A binder for this face of TsaE, the tRNA threonylcarbamoyladenosine biosynthesis protein of an actinomycete, has to satisfy two kinds of surface at once. One part is rich in acid: Asp28, Asp136, Glu140, Glu149 and Glu167 offer negative charge to any partner. Beside it runs a loop, Tyr107 to Ser111, that exposes backbone polar groups next to greasy side chains such as Leu109. The structures and the binding effects described here all come from computation, and none has been measured.

The target chain reads: MGRCNWHHWLRNCVWNRSSCISEISVIDLQSRSISDTHAIAGAIAAVVRPRDVIVLAGEMGAGKTAFTVGFTRALGVSEDDQVSSPTFTLVHSYNSGRIPVLHADLYRLNSLSEVADLGLREQVDLGAVALIEWGDVASEVIGDALTIELRHDDDDDDARDITISVEGHGWDSRWDKLRESLRQWSTQ

The binder is a 67-residue helical miniprotein, and the first parent is: QRRLTPEEKALREVRQLAEEYRARGFEREQALASLRGRLRHFRRFLRFSPEEKEDLVRRFEEFLAAQ

Modelled complex:
């Protein structure tokens, strides 16, 4: 009789609909130059919406600044706005482009209350796009994020391996368009 | 010298992160949030199931508690 133990449910999500419903969507890319990194950032900027949160992950020197420059330029941010990492100031706002950009670096913060005190969620709720370096904790504070990890390539010092990922459904309607626009750099 | 499995490499990295976060003075809640962010966002961790990631979190808590 039925003791085949269908209780062998190999799925570990039962009531967590967010985690259970979606696998993580992933796009793997290679950039061969700063120009490629700018173009990749521009493709992402073309599909970004108000209130999006983007996490930039990667070691120092992996291309986060180049990405940020390409992203903000593609949104029409003035070159006069002097785009740079806000490591010491924590947050910069760039308001001259099509969508306000809130550029933050969380590296120096030691607590979740310090992160919350930056007011990032409030600015995102007003329509900004958040671009967050060292934002491992960003989803805990301001919600789900598109993650862009930049890595040095082991075989080519000028190349960067780039992984774009998202958990959840916030990018479902635009994921295929994004993947198609990035196809020339795809490593899949 | 034996090559480490991905699981062994992940555990070693999790131990190193616990040591780094303690040295930097992270509050426990931020240390956990930062680890969970890495497990969610970094390519090398995307291979692990949710159950395996929670096991790494439990091991991380043990490493943080070690003094």
């Amino acid at each position: 009789m039925g003791r085949c133990n269908w209780h062998h449910w190999l799925r570990n999500c039962v009531w967590n609909r967010s985690s259970c419903i979606s696998e993580i969507s992933v796009i793997d890319l290679q950039s061969r130059s700063i120009s490629d990194t700018h173009a990749i950032a521009g493709a992402i900027a073309a599909v970004v919406r108000p209130r999006d949160v983007i996490v930039l992950a990667g070691e120092m020197g992996a291309g986060k600044t180049a990405f940020t420059v390409g992203f903000t330029r593609a949104l029409g941010v003035s070159e006069d706005d002097q785009v740079s990492s806000p490591t010491f100031t924590l947050v910069h706002s760039y308001n001259s482009g099509r969508i306000p950009v809130l550029h933050a670096d969380l590296y120096r913060l030691n607590s979740l209350s310090e992160v919350a005190d930056l007011g990032l969620r409030e600015q995102v709720d007003l329509g900004a796009v958040a671009l967050i370096e060292w934002g491992d904790v960003a989803s805990e504070v301001i919600g789900d994020a598109l993650t862009i990890e930049l890595r040095h390539d082991d075989d080519d010092d000028d190349a960067r391996d780039i992984t774009i990922s998202v958990e959840g459904h916030g990018w479902d309607s635009r994921w295929d368009k994004l993947r198609e626009s990035l196809r020339q750099w795809s490593t899949q | 010298q034996r090559r480490l499995t991905p699981e062994e490499k992940a555990l070693r990295e999790v131990r190193q992160l616990a040591e780094e976060y303690r040295a930097r003075g992270f509050e426990r809640e931020q240390a956990l949030a930062s680890l969970r962010g890495r497990l969610r966002h970094f390519r090398r961790f995307l291979r692990f199931s949710p159950e395996e990631k929670e096991d790494l979190v439990r091991r991380f808590e043990e490493f943080l508690a070690a003094q």

In this parent, Arg24, Phe26, Glu27 and Gln30 of the binder meet the target's 107–111 loop, while Arg38, Arg40, Arg43 and Arg44 form salt bridges with target acids. Phe42 lies among them, against Ala57 and Glu149 of the target.

The first candidate carries R38Y, in the binder's second helix. The replacement is computed to be highly unfavorable, so the parent stands. Arg38 packs against the target's Asp136 and forms a salt bridge with it. Tyrosine has no positive charge to offer that acid, which may contribute to the loss, but the model finds no dependable placement for the variant, so its new contacts cannot be read.

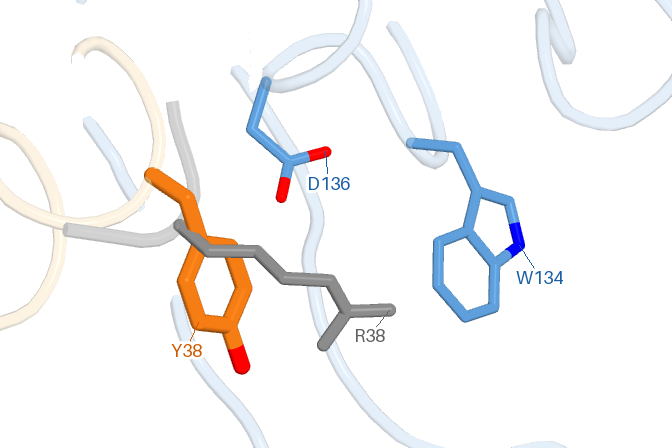
R38Y on the binder near Trp134 and Asp136 of the target, with the old side chain in gray, the new one in orange and target residues in blue. Only one of the repeated predictions is pictured each time, with dashes for its possible hydrogen bonds; the text counts only contacts that most of the models share.

The next candidate tests G25A, in the loop after the first helix. Predicted binding is far weaker, and the parent is kept. Gly25 makes only slight contact with the target's Asn110, and the variant has no reliable modelled pose. The contacts therefore do not explain why one added methyl group costs so much.

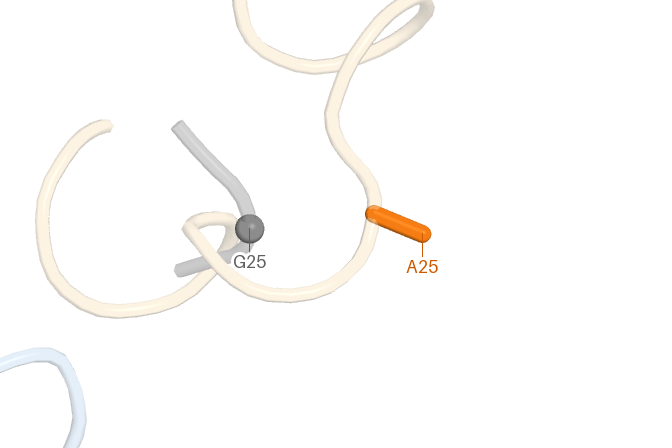
G25A in the binder's loop, laid onto the earlier design's pose, with no target residue close enough to be drawn.

R24L changes the end of the binder's first helix. It is predicted to be strongly deleterious and is not carried forward. The side chain of Arg24 hydrogen-bonds to the backbone of the target's Tyr107 and also packs against that residue. Leucine can be greasy there but cannot form the hydrogen bond, a likely part of the loss. No trustworthy pose emerges to show what replaces it.

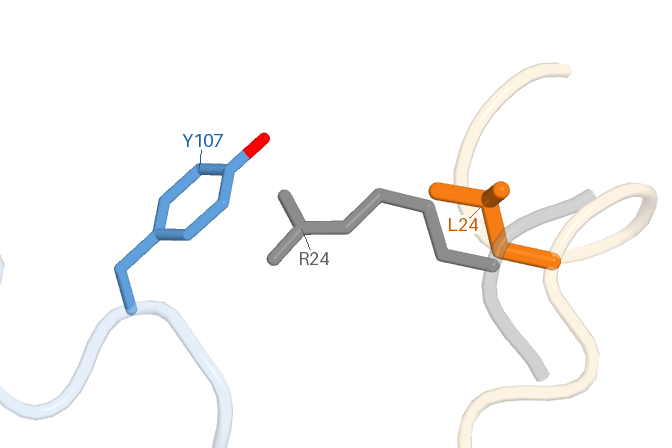
R24L beside Tyr107 of the target, laid onto the earlier design's pose.

F26P alters the binder loop that faces Asn110. The predicted effect is negative and large, leaving the parent unchanged. Phe26 rests its aromatic ring on the target's Asn110; proline is smaller and has no aromatic ring, so lost contact surface is a plausible cause. Here too the modelled complex is too uncertain to supply new contacts.

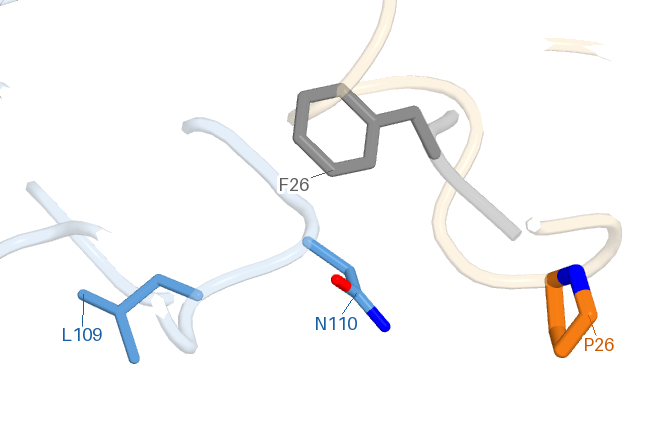
F26P near Leu109 and Asn110 of the target, laid onto the earlier design's pose.

R43Q sits in the loop following the binder's second helix. The replacement is predicted to be neutral, so the parent remains. Arg43 packs on the target's Asp28, Arg151 and Thr163, forms a salt bridge with Asp28, and uses its backbone to hydrogen-bond to Glu149. Gln43 loses the salt bridge but keeps the backbone bond and the packing on Arg151 and Thr163. The whole pose also shifts, and Phe26, Gln30 and Ala33 of the binder gain contacts with Val137 or Ser139. These gains may offset the lost charge pairing.

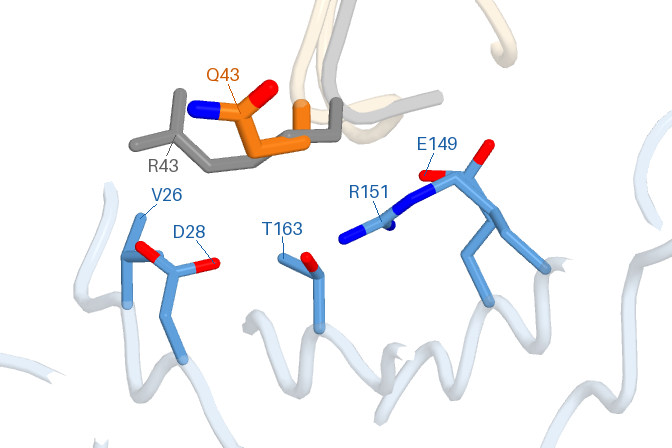
R43Q on the binder, with Val26, Asp28, Glu149, Arg151 and Thr163 of the target.

F42H changes the neighboring loop residue. It is computed to be favorable and becomes part of the new parent. Phe42 packs on the target's Ala57 and Glu149. His42 keeps both contacts and adds hydrogen bonds to Asp136 and Glu149, although the binder's Arg44 gives up its salt bridge with Glu149. A side chain that is both aromatic and polar plausibly suits this spot, where a small apolar residue lies beside acids.

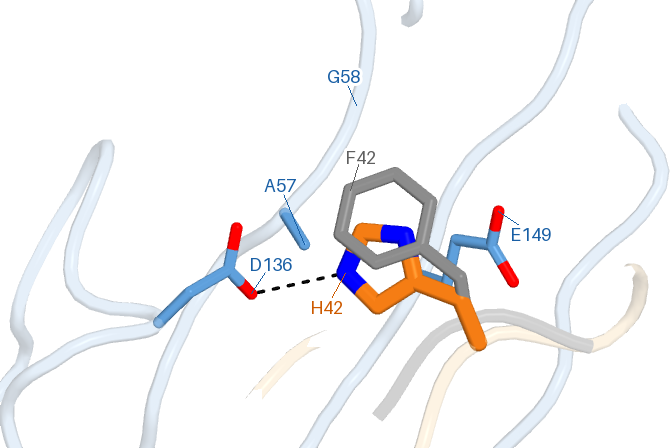
F42H on the binder, surrounded by Ala57, Gly58, Asp136 and Glu149 of the target.

G25N returns to the first loop, now with His42 in place. Predicted binding is stronger, and Asn25 joins the parent. The residue's backbone hydrogen bond to the target's Asn110 is present before and after, while Arg43 loses its packing on Thr163. Nothing in these contacts accounts for the gain. Nor does size alone, since alanine, tested at this position before F42H was adopted, is smaller than asparagine yet fared far worse.

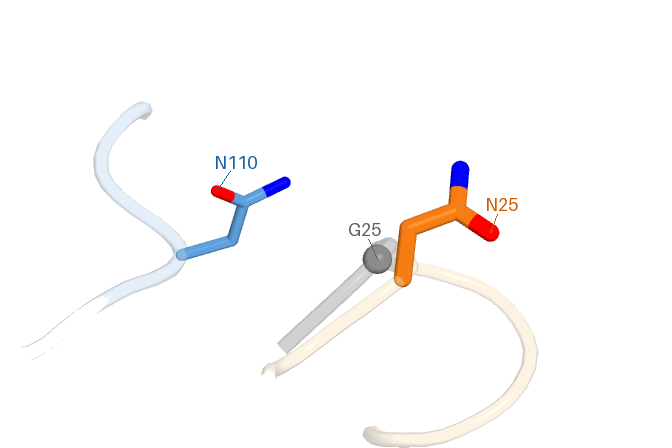
G25N on the binder beside Asn110 of the target.

Q30F falls in the binder's second helix, over the target loop. This replacement is predicted to be beneficial, and the parent now holds His42, Asn25 and Phe30. Gln30 uses its side chain to hydrogen-bond to the backbone of Leu109, Asn110 and Ser111, and it packs on Asn110, Ser111 and Leu112. Phe30 surrenders those hydrogen bonds but packs on all four residues from Leu109 to Leu112, and on Val115 and Val137. The likely reason is that a large apolar ring suits the leucines and valines gathered here.

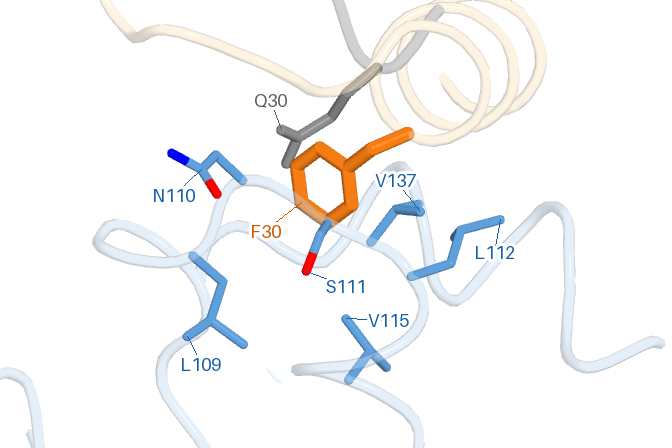
Q30F on the binder, with Leu109, Asn110, Ser111, Leu112, Val115 and Val137 of the target.

E51Y lies in the binder's third helix. The predicted effect is neutral, and the parent is retained. Neither Glu51 nor Tyr51 holds a lasting contact with the target, so exchanging charge for an aromatic ring has little to act on.

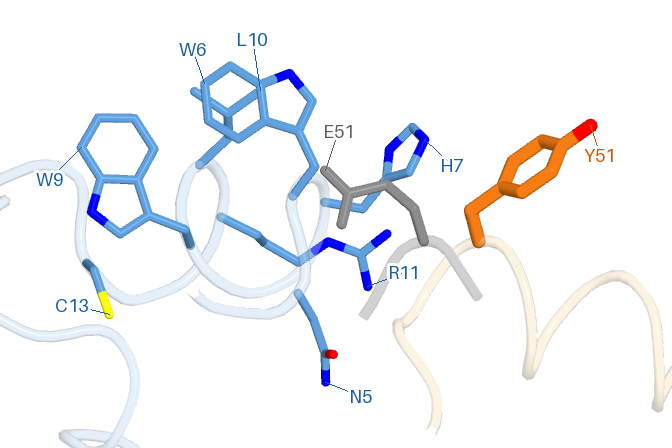
E51Y on the binder's third helix, with Asn5, Trp6, His7, Trp9, Leu10, Arg11 and Cys13 of the target nearby.

R43Q is examined again, this time in the updated parent. It is once more computed to be about neutral and is not adopted. Arg43 now packs on Asp28 and Arg151, bridges to Asp28, and hydrogen-bonds to Glu149 through its backbone. Gln43 retains the backbone bond and the packing on Arg151. The salt bridge to Asp28 thus seems to add little in the model, perhaps because the backbone contact persists without it.

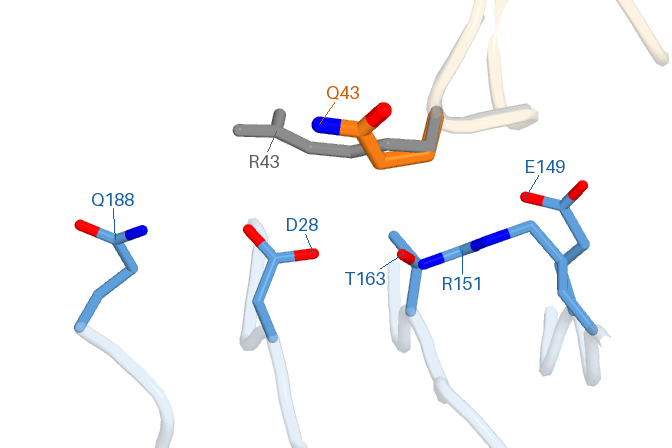
R43Q in the updated parent, with Asp28, Glu149, Arg151, Thr163 and Gln188 of the target.

E27K reverses a charge in the loop that meets Asn110. Predicted binding is essentially unchanged, and Glu27 stays. Glu27 shares a backbone-to-backbone hydrogen bond with the target's Asn110, packs on Ser111, and hydrogen-bonds through its side chain to the backbone of Leu112. Lys27 keeps the first two contacts and loses the third, while the binder's Glu29 begins to pack on Leu112. The contacts kept by either residue may explain the tolerance.

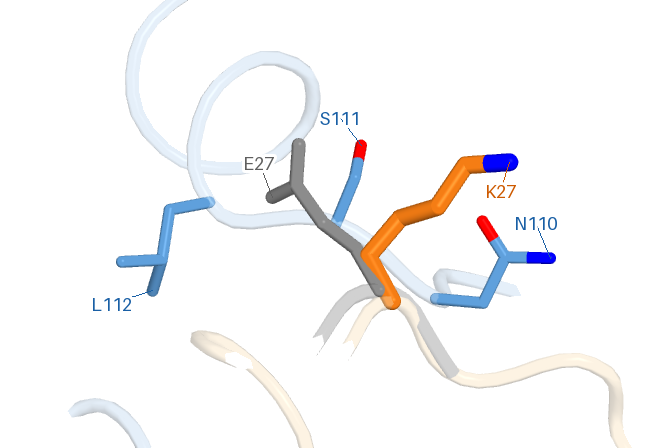
E27K on the binder beside Asn110, Ser111 and Leu112 of the target.

R36A trims a long side chain in the binder's second helix. The replacement is predicted to be neutral, with the parent kept. Arg36 packs on the target's Glu140; Ala36 leaves that acid and only grazes Trp9. As the pose shifts, the binder's Arg40 packs on Trp9 and forms a salt bridge with Asp144, which may compensate for what the shorter residue gives up.

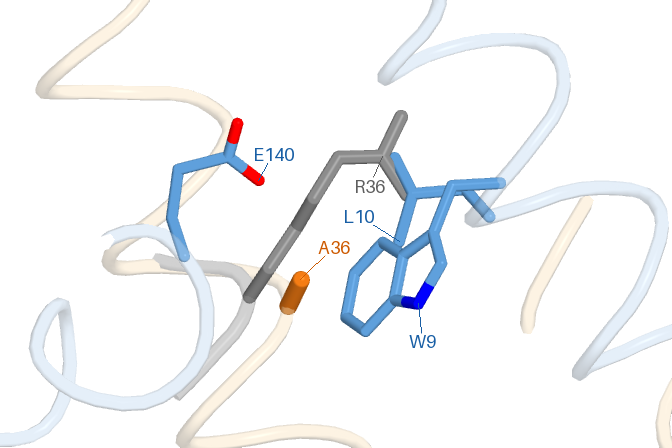
R36A on the binder near Trp9, Leu10 and Glu140 of the target.

H41S also lies in the second helix. It is computed to have no clear effect, and His41 remains. His41 packs on the target's Thr147 and Val166 and hydrogen-bonds to Ser165. Ser41 still packs on Thr147 and bonds to Ser165 through its backbone, but the smaller residue no longer reaches Val166. Elsewhere, Arg43 gains packing on Thr163 and Leu46 on Ile24, while Arg38 loses its packing on Asp136. These changes may roughly balance.

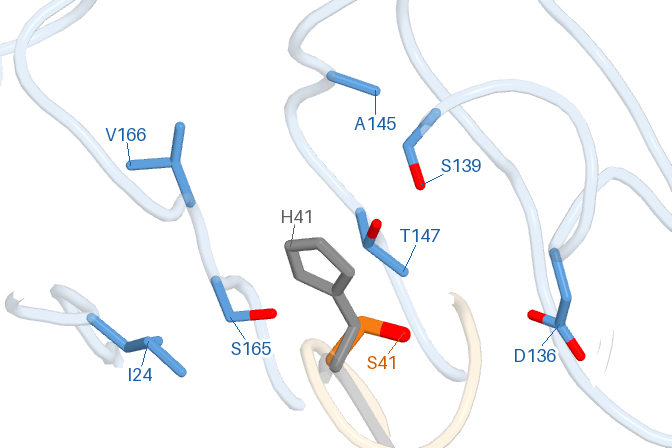
H41S on the binder, with Ile24, Asp136, Ser139, Ala145, Thr147, Ser165 and Val166 of the target.

D55L exchanges an acid for a greasy residue in the third helix. The predicted effect is neutral, and Asp55 is retained. Neither side chain makes a steady contact with the target, so the interface gives no reason to expect a difference.

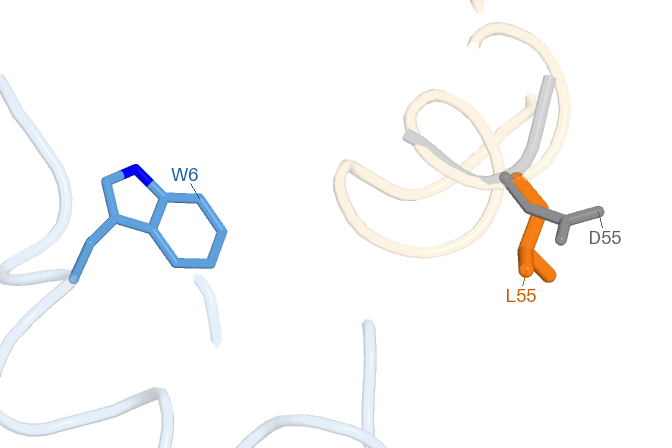
D55L on the binder's third helix, with Trp6 of the target nearby.

S34F places a large ring in the second helix, near the target's Asp136. Predicted binding is about the same, and the parent is unchanged. Ser34 merely brushes Asp136 and Val137, whereas Phe34 packs on Trp134 and Asp136. The binder's Arg38, however, loses its salt bridge with Asp136, so the added packing may be paid for in lost charge pairing.

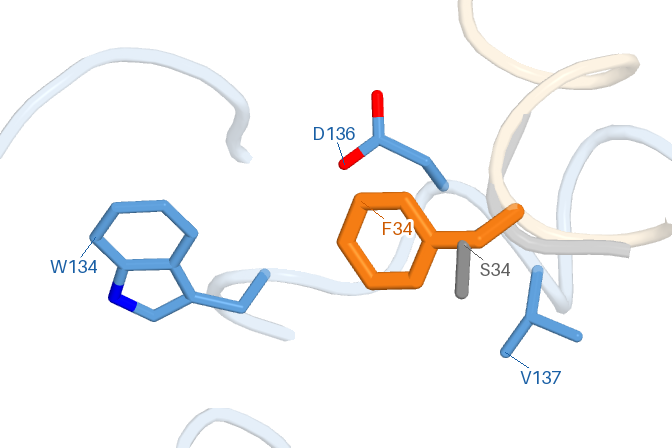
S34F on the binder near Trp134, Asp136 and Val137 of the target.

R43N puts a shorter polar residue at the position already tested with glutamine. It is predicted to be neutral, and Arg43 stays. The salt bridge and packing with Asp28 disappear, while the backbone hydrogen bond to Glu149 and the packing on Arg151 survive. This matches the glutamine result in the same parent, again suggesting that the retained contacts matter more than the charge.

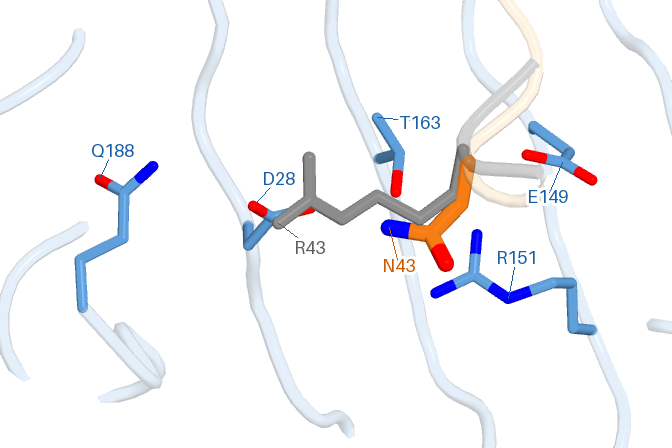
R43N on the binder, with Asp28, Glu149, Arg151, Thr163 and Gln188 of the target.

S34L offers an apolar side chain without a ring. The replacement is computed to be neutral, and Ser34 is kept. Leu34 packs on the target's Asp136 and Val137, and the binder's Ala33 also gains packing on Val137. Against this, Asn25 loses its backbone hydrogen bond to Asn110 and Arg38 its salt bridge with Asp136, a plausible trade of apolar contact for polar contact.

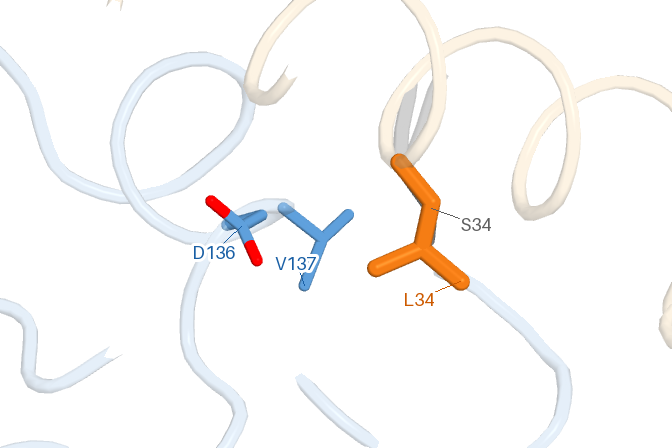
S34L on the binder beside Asp136 and Val137 of the target.

S34R brings a positive charge to the same position. This too is predicted to be neutral, so the parent stands. Arg34 touches Tyr107, Trp134, Asp136 and Val137 only lightly, and Arg38 again loses its salt bridge with Asp136. Adding a positive charge near an acid may therefore gain little when a neighboring arginine already pairs with it.

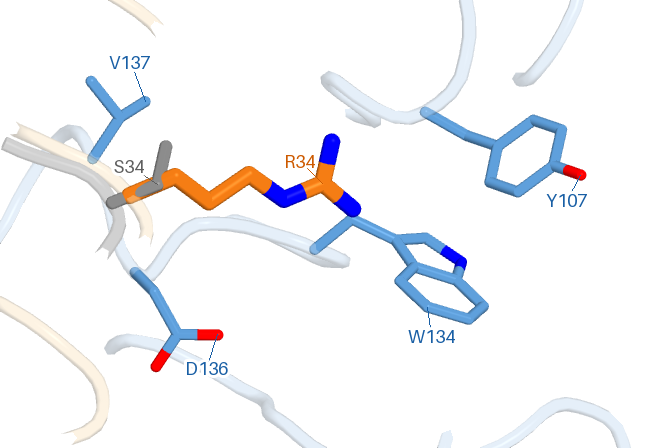
S34R on the binder, with Tyr107, Trp134, Asp136 and Val137 of the target.

The overall best design is the parent carrying F42H, G25N and Q30F, and its predicted binding is far stronger than that of the starting design: QRRLTPEEKALREVRQLAEEYRARNFEREFALASLRGRLRHHRRFLRFSPEEKEDLVRRFEEFLAAQ

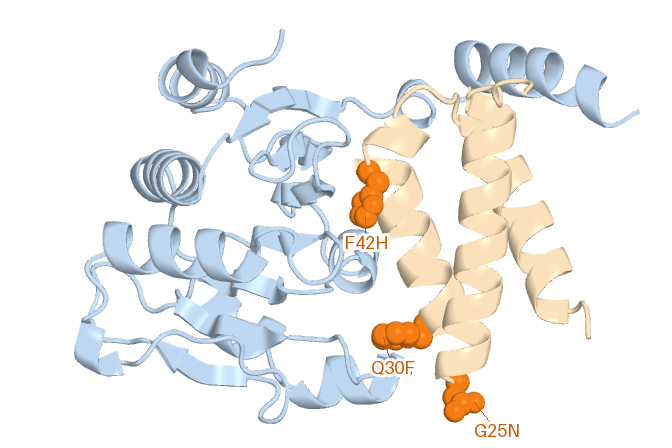
The whole final complex, with the target in pale blue, the binder in pale orange, and the replaced side chains at positions 25, 30 and 42 as orange spheres.

What the predictions favor at this site is a binder that matches each patch with its own chemistry. At the target's 107–111 loop, they favor keeping Arg24, which can hydrogen-bond to the backbone of Tyr107, and aromatic Phe26 against Asn110; leucine and proline, respectively, are the replacements to avoid. Position 30 favors a large apolar ring that reaches Leu109, Leu112, Val115 and Val137. Position 25 favors asparagine over glycine, and alanine did badly there in the original parent, though the contacts explain neither result.

Toward the acids, position 42 favors histidine, which combines packing on Ala57 with hydrogen bonds to Asp136 and Glu149. Arg38 is best kept and tyrosine avoided, yet the salt bridge to Asp136 cannot be the whole story, because all three replacements at position 34 lose it at no clear predicted cost. Position 43 tolerates glutamine or asparagine while its backbone bond to Glu149 remains. Positions 27, 36 and 41 accept the single changes tried, and positions 51 and 55 lie outside the steady interface. The broader lesson is to place apolar bulk over the leucines and valines, place polar or positive groups by the acids, and check whether a new contact costs an old one nearby.